User: The target is a DUF2508 domain-containing protein from Eubacteriales.

Target sequence: MLKKLLNRPTGYETRAISFRREYAELTDRLETIRTNFDNVSDESVIDALIYEENAVLCRLSALYRKARESGIRLEFPDEFSIK

Starting antibody Fv, numbered sequentially along each chain: VH: EVQLQQSGPELVKPGASVKMSCKASGYTSTGNLIHWVKQKPGQGLEWIGYINTNNGNTKYNEKFKGKATLTSDKSSSTAYMELSSLTSEDSAVYYCARLTPTNYWGQGTLVTVSA VL: DIVMTQSPATLSVTPGDRVSLSCRASQSVGFFVHWYRQKSHESPRLLIKYIFQLESGIPSRFSGSGSGSDFTLSINSVEPEDVGVYYCQNDDNYRYTFGSGTKLEIK

The two are predicted to dock like this:
């Protein structure tokens, strides 16, 4: 049966799926941090949230750079991968 | 599941003021900011400002300072916008929304300024 | 302040066409670019957040790309239900601006 040969994702497809998952996890953390900003008035907690946001942005920048260096196409994520 | 319910349409005279409301209901994880957005007929979206309904803090688009005033009532989870010194340029649909970014938009309040 | 300029202002297409809608920021906005579609007589609906992350329930024919100050929303094969006005929006540093809008029409 050829199904087992045809259904395995390529190495590129695996890396692209992994990138999108990690990116979504980091953006979900950004939304959480911004929600906490909205709900907090303590200055020391606000300062901690600023550091956390900057850390997430650094991780996003690093992840994005790694994806580009690896040739991951950031357009048409799931639909375009293989026709 | 309706998250933002806005007050009904307003027909007002030039020079008057109008105050509209946006009531938040149900659970949301996007915090306390309620944004206001203007859309003139057949035109684009223009950000007016936001209010933090928990502490009353506001931020305005400079274009709307002096035109729009944002207030809130924490106990009723309601945000308000008052538009002053109305002219025909203020005739528009006004949306309240959460912009973190989400699908939580009110249905819009139509304001018609007519002599 | 950041100005978001969209082009073209109006785009008339045939179902099945691939289209690209441009959004240019007046300065770099990092990852803080989101896309909305507004159908006639409706409130805007979020399609894409953080440049290329599809919102839940949005068809995979939609995609976003770009970086820095140049961003694109693409529709791989336009469907009749895709008519409406598309807005990019930025919220970098809690500053909120909408793009000028692109109206998508079906011939």
């Amino acid at each position: 049966m050829l199904k087992k040969l045809l259904n395995r994702p390529t190495g590129y497809e695996t890396r692209a799926i992994s990138f999108r998952r990690e990116y979504a996890e980091l953006t979900d953390r950004l939304e959480t941090i911004r929600t906490n900003f909205d709900n907090v008035s303590d200055e020391s907690v606000i300062d901690a949230l600023i550091y956390e946001e900057n850390a997430v942005l650094c991780r996003l920048s690093a992840l994005y750079r790694k994806a580009r260096e690896s040739g991951i196409r950031l357009e048409f994520p799931d639909e375009f991968s293989i026709k | 599941e309706v998250q933002l319910q806005q007050s009904g349409p307003e027909l007002v005279k030039p020079g008057a003021s109008v105050k509209m409301s946006c009531k938040a209901s149900g659970y949301t994880s996007t915090g306390n900011l309620i944004h206001w957005v203007k859309q003139k007929p057949g035109q684009g979206l223009e950000w007016i400002g936001y209010i933090n309904t928990n502490n009353g803090n506001t931020k305005y688009n400079e274009k709307f300072k002096g035109k729009a005033t944002l207030t809130s009532d924490k106990s009723s989870s309601t945000a308000y916008m008052e538009l002053s010194s109305l002219t025909s340029e203020d005739s528009a649909v006004y949306y309240c929304a959460r912009l973190t970014p989400t699908n939580y938009w009110g249905q819009g309040t139509l304001v018609t300024v007519s002599a | 302040d950041i100005v978001m300029t969209q082009s073209p202002a109006t785009l008339s297409v045939t179902p099945g066409d691939r289209v690209s809608l441009s959004c240019r920021a007046s300065q770099s906005v990092g990852f803080f670019v989101h896309w909305y579609r507004q159908k006639s007589h409706e409130s805007p609906r979020l399609l894409i957040k953080y440049i290329f992350q599809l919102e839940s329930g949005i068809p995979s024919r939609f995609s976003g790309s770009g970086s820095g100050s140049d961003f694109t929303l693409s529709i791989n094969s336009v469907e009749p239900e895709d008519v409406g006005v598309y807005y990019c929006q930025n919220d970098d540093n809690y500053r909120y601006t909408f793009g000028s809008g692109t109206k998508l029409e079906i011939k």

Reply: All structures and outcomes here are computed predictions, not measurements.

User: With H: and L: marking the antibody's heavy and light chains, and target residues unprefixed, what does L:K49R+L:I51F+L:D91R do?

Reply: It ranks far worse, so the starting design remains the parent. There, L:K49 forms a salt bridge with E31, L:I51 grazes Y23, and L:D91 holds R34 through a salt bridge and a backbone hydrogen bond. The mutant has no reliable pose. Placing a positive charge beside R34 is a plausible cause, but the three mutations cannot be separated.

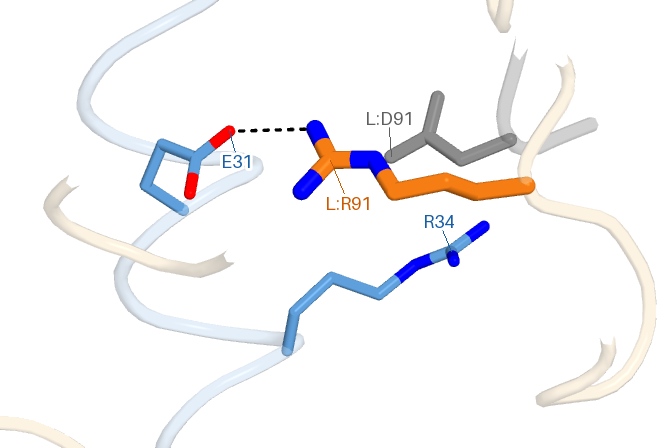
L:D91R near E31 and R34, with the old side chain in gray, the new one in orange and target residues in blue. Only one of the repeated predictions is pictured each time, with dashes for its possible hydrogen bonds; the text goes by what most predictions agree on, which may be fewer bonds.

User: What about L:F32Y?

Reply: This is a predicted gain, and it becomes the parent. L:F32 lies against L30, R34 and L57. Tyrosine keeps the contacts with both leucines and adds a hydrogen bond to E53. The hydroxyl probably helps by reaching a polar partner while the ring still covers the hydrophobic patch.

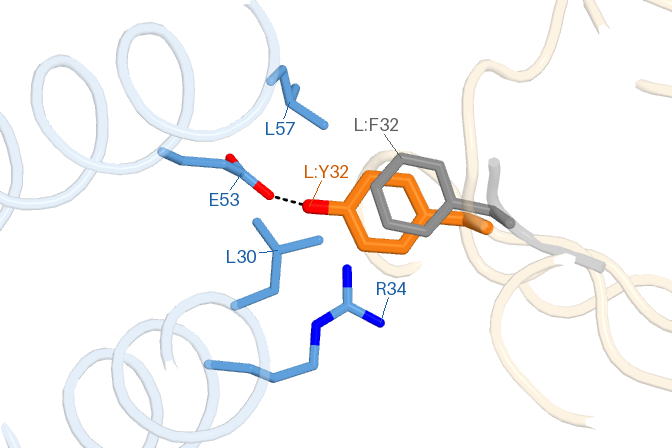
L:F32Y with L30, R34, E53 and L57.

User: How does L:D91E compare?

Reply: Predicted binding is weaker, and the parent stays. Glutamate keeps the salt bridge with R34, but the backbone hydrogen bond goes. L:Y32 also loses L57 and L:S65 loses E75, while L:S63 and L:N76 pick up F76. The longer side chain may shift the antibody's fit despite carrying the same charge.

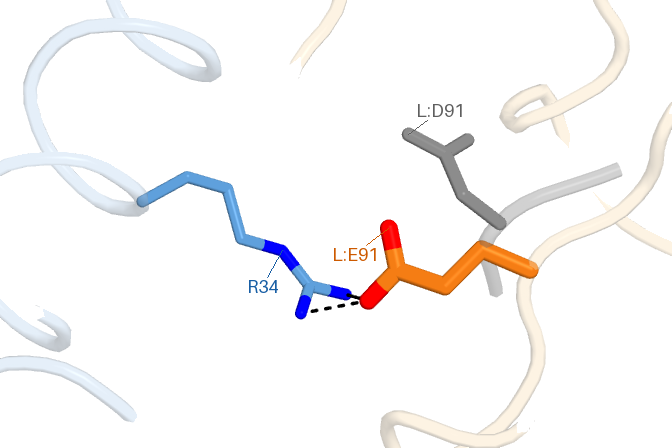
L:D91E beside R34.

User: And H:G31S+H:N57R+L:Y94R?

Reply: The mutant ranks better, and all three mutations carry forward. H:N57 has no stable contact, whereas the longer H:R57 hydrogen-bonds to the backbone of V40. H:31 trades a faint contact with T35 for one with D38, and L:R94 rests on R34 and F37 as the tyrosine does. The new hydrogen bond could explain the gain, but no mutation can be credited individually.

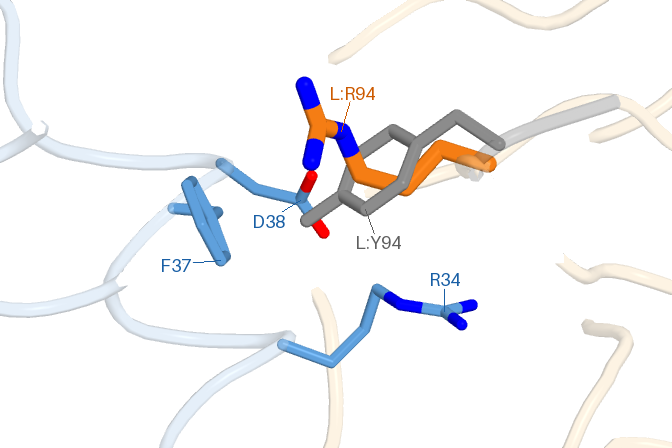
L:Y94R with R34, F37 and D38.

User: What happens with H:P101L?

Reply: The ranking is essentially unchanged, so proline stays. Proline sits against E31; leucine also reaches T35 and makes a backbone hydrogen bond to E31. Meanwhile, L:R94 gains a salt bridge with D38 and stops packing against R34. The added contacts bring no net predicted benefit.

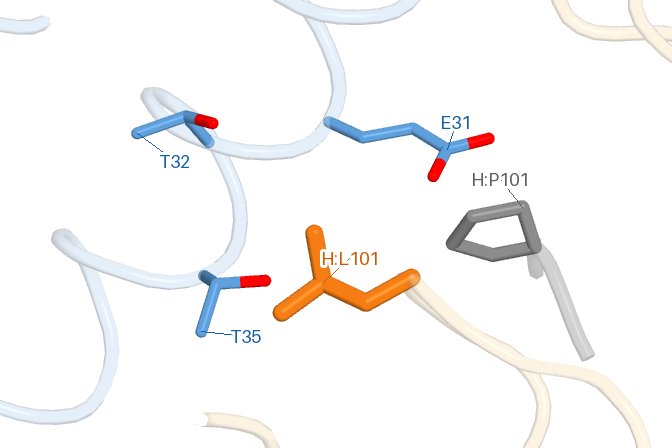
H:P101L near E31, T32 and T35, with the old binder overlaid on the new pose.

User: What does L:Y50R do?

Reply: It causes a large predicted loss and is dropped. The tyrosine spreads across Y23, T27, L30 and E31. Arginine keeps the backbone hydrogen bond to Y23 and forms a salt bridge with E31, but packs only against T27. Neighboring L:Q53 also loses its packing on Y23 and T27. A flexible, charged chain seems a poor substitute for a broad ring on this helix face, particularly as L:K49 already offers E31 a positive partner.

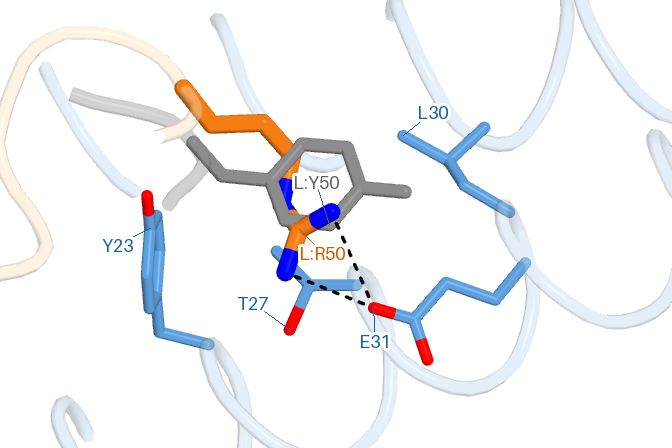
L:Y50R with Y23, T27, L30 and E31.

User: How about H:N52Y+L:F31Y+L:Y32V?

Reply: Predicted binding is much weaker, and the parent is kept. In the parent, H:N52 hydrogen-bonds to the backbone of D38, L:F31 nestles against Y23, L60 and S61, and L:Y32 covers L30 and L57 while bonding to E53. The mutant cannot be placed with confidence, so its contacts are unknown. Valine lacks tyrosine's reach and hydroxyl, and either new tyrosine might crowd its site, but no single cause is established.

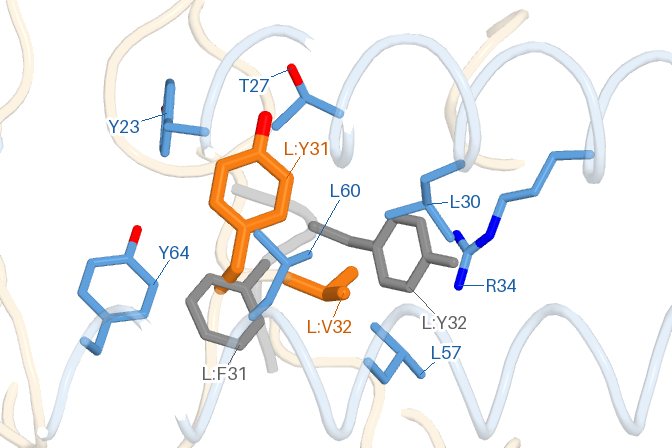
L:F31Y+L:Y32V with Y23, T27, L30, R34, L57, L60 and Y64.

User: And L:F52L?

Reply: It ranks better and becomes the parent. Phenylalanine contacts Y23, Y64 and L74; leucine keeps both tyrosines and exchanges L74 for F19. Although L:Y50 loses its packing against Y23, the framework engages more: L:G66 makes a backbone hydrogen bond to Y64, L:S67 bonds to R68, and L:N76 meets F76. The smaller hydrophobic side chain may let the light chain settle closer.

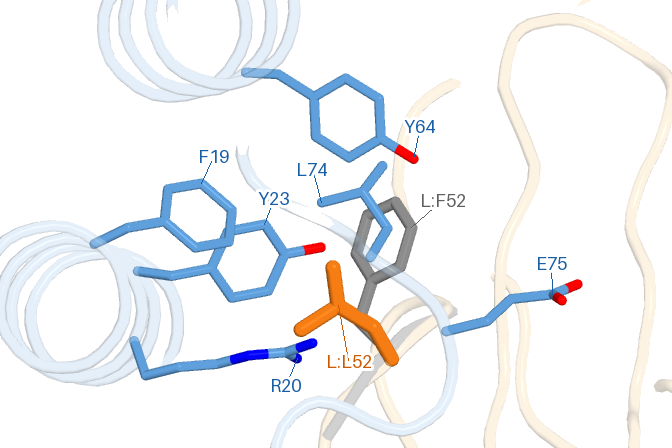
L:F52L with F19, R20, Y23, Y64, L74 and E75.

User: What is the effect of L:Y32S?

Reply: A predicted loss, so tyrosine remains. In the current parent, L:Y32 lies against L30, R34 and L57 and bonds to E53. Serine replaces all of that with a hydrogen bond to R34, and L:N76 loses F76. A hydroxyl apparently needs the ring as well, both to cover the leucines and to reach E53.

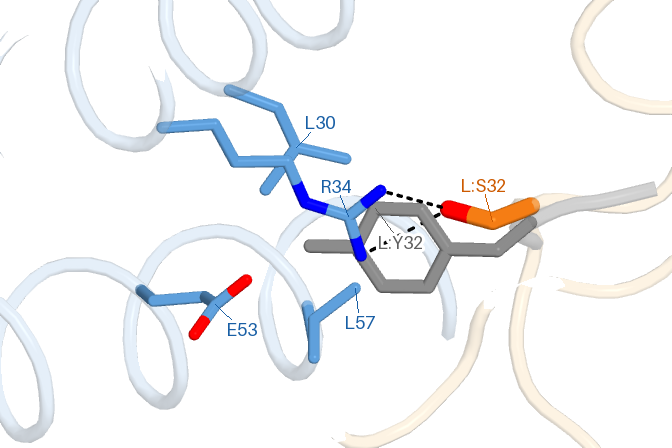
L:Y32S with L30, R34, E53 and L57.

User: What about H:N54D?

Reply: Predicted binding is about the same, and the parent stands. Asparagine only brushes N39, and aspartate has no lasting contact, so there seems to be little at stake here.

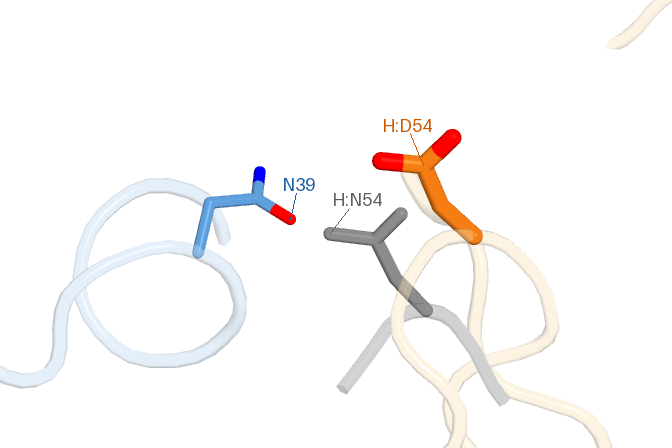
H:N54D near N39.

User: And H:N54D+H:T100Q+L:D91S?

Reply: This combination ranks worse and is set aside. The faint contacts of H:N54 with N39 and H:T100 with E31 disappear. L:S91 keeps the backbone hydrogen bond to R34 but, being uncharged, cannot form the salt bridge. L:S67 also loses its bond to R68. The missing charge pair may contribute, though this mutant does not isolate it.

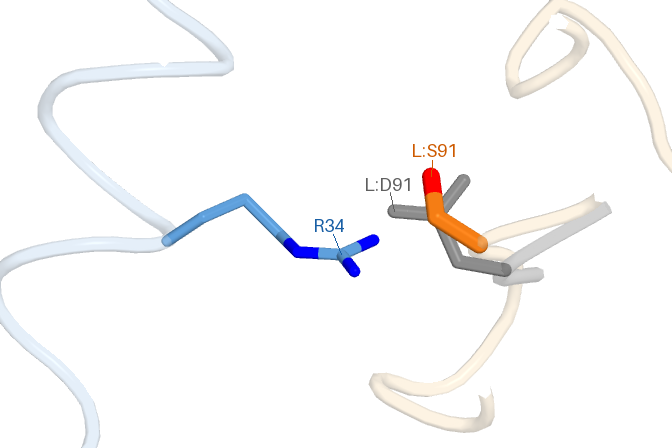
L:D91S beside R34.

User: How does H:T100Q+L:V33L+L:D91S fare?

Reply: It ranks level with the parent, which is retained. H:Q100 grazes E31 as threonine does, and L:33 has no stable contact either way. L:S91 again keeps only the backbone bond to R34, and the bond from L:S67 to R68 is again lost. The salt bridge therefore appears dispensable in this setting. The contacts do not clearly explain why the previous mutant fares worse, since H:N54D alone is neutral.

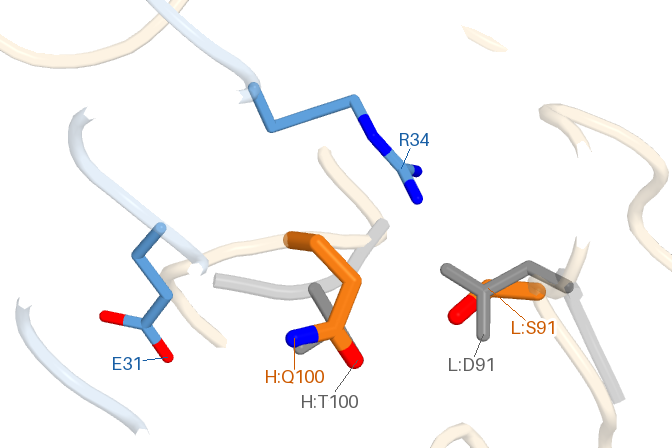
L:D91S+H:T100Q with E31 and R34.

User: What does L:R95I change?

Reply: There is no clear predicted gain or loss, and it is not adopted. Neither side chain has a steady hold on the target. Elsewhere, H:N52 gains a hydrogen bond to N39 and L:Y32 loses L57, which may offset each other.

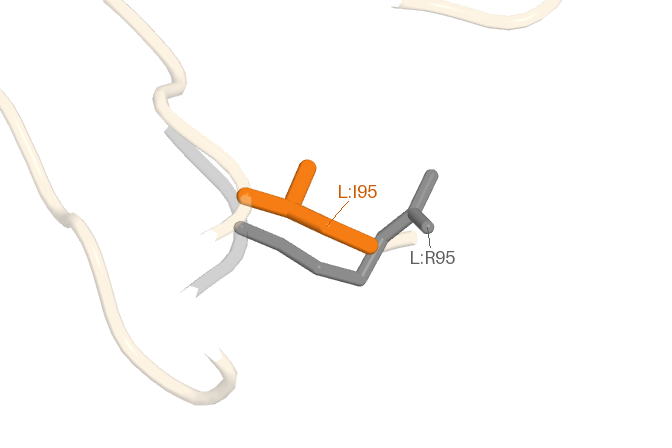
L:R95I, with no target residue close enough to be drawn.

User: And L:D92V?

Reply: The ranking holds steady, so the parent does too. Aspartate and valine each make only glancing contact with R34, which probably explains why removing the charge matters so little.

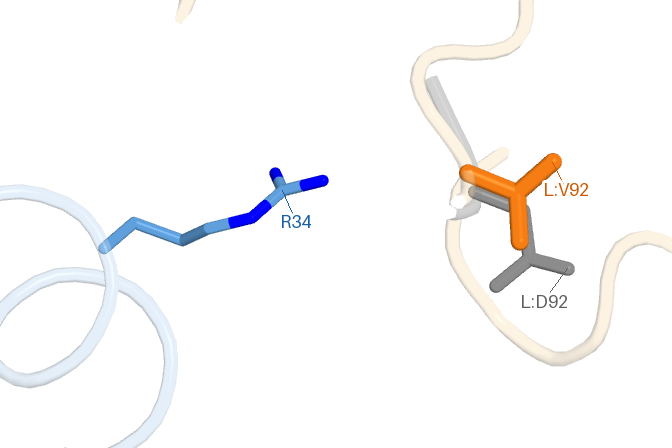
L:D92V near R34.

User: What about L:Y96F?

Reply: Predicted binding hardly changes, and tyrosine is kept. It only skims R34, and phenylalanine has no persistent contact, suggesting that this hydroxyl contributes little.

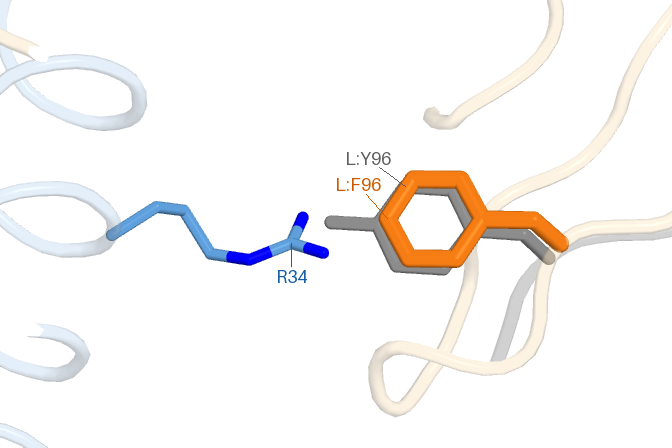
L:Y96F near R34.

User: Which design is best overall?

Reply: The one carrying H:G31S+H:N57R+L:F32Y+L:F52L+L:Y94R. It ranks far better than the start, and its predicted interface is moderately confident.

Final sequences: VH: EVQLQQSGPELVKPGASVKMSCKASGYTSTSNLIHWVKQKPGQGLEWIGYINTNNGRTKYNEKFKGKATLTSDKSSSTAYMELSSLTSEDSAVYYCARLTPTNYWGQGTLVTVSA VL: DIVMTQSPATLSVTPGDRVSLSCRASQSVGFYVHWYRQKSHESPRLLIKYILQLESGIPSRFSGSGSGSDFTLSINSVEPEDVGVYYCQNDDNRRYTFGSGTKLEIK

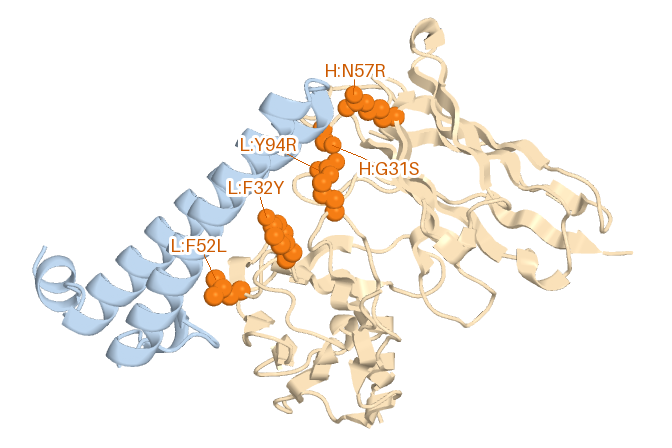
The final complex, with the target in pale blue, the binder in pale orange and side chains that differ from the start as orange spheres.

User: What does this target want from a binder?

Reply: The predictions favor light-chain rings and hydrophobic side chains laid across the target's helices. The clearest preferences are tyrosine at L:32, covering L30 and L57 while bonding to E53; tyrosine over arginine at L:50, against T27 and E31; and leucine over phenylalanine at L:52, among F19, Y23 and Y64. L:F31 adds packing on Y23, L60, S61 and Y64, though it is never varied alone.

Polar contacts surround that core. At L:91, aspartate is favored over glutamate for meeting R34, and serine is tolerated in one combination. In the final model, L:K49 pairs with E31, L:R94 pairs with D38, and H:N32, H:N52 and H:R57 hydrogen-bond along D38 to V40, although their individual value is unresolved.

The predictions argue against shrinking L:32, trading the L:50 ring for a positive charge, or lengthening the acid at L:91, and arginine there is suspect. The single substitutions at H:54, H:101, L:92, L:95 and L:96 offer no clear predicted gain.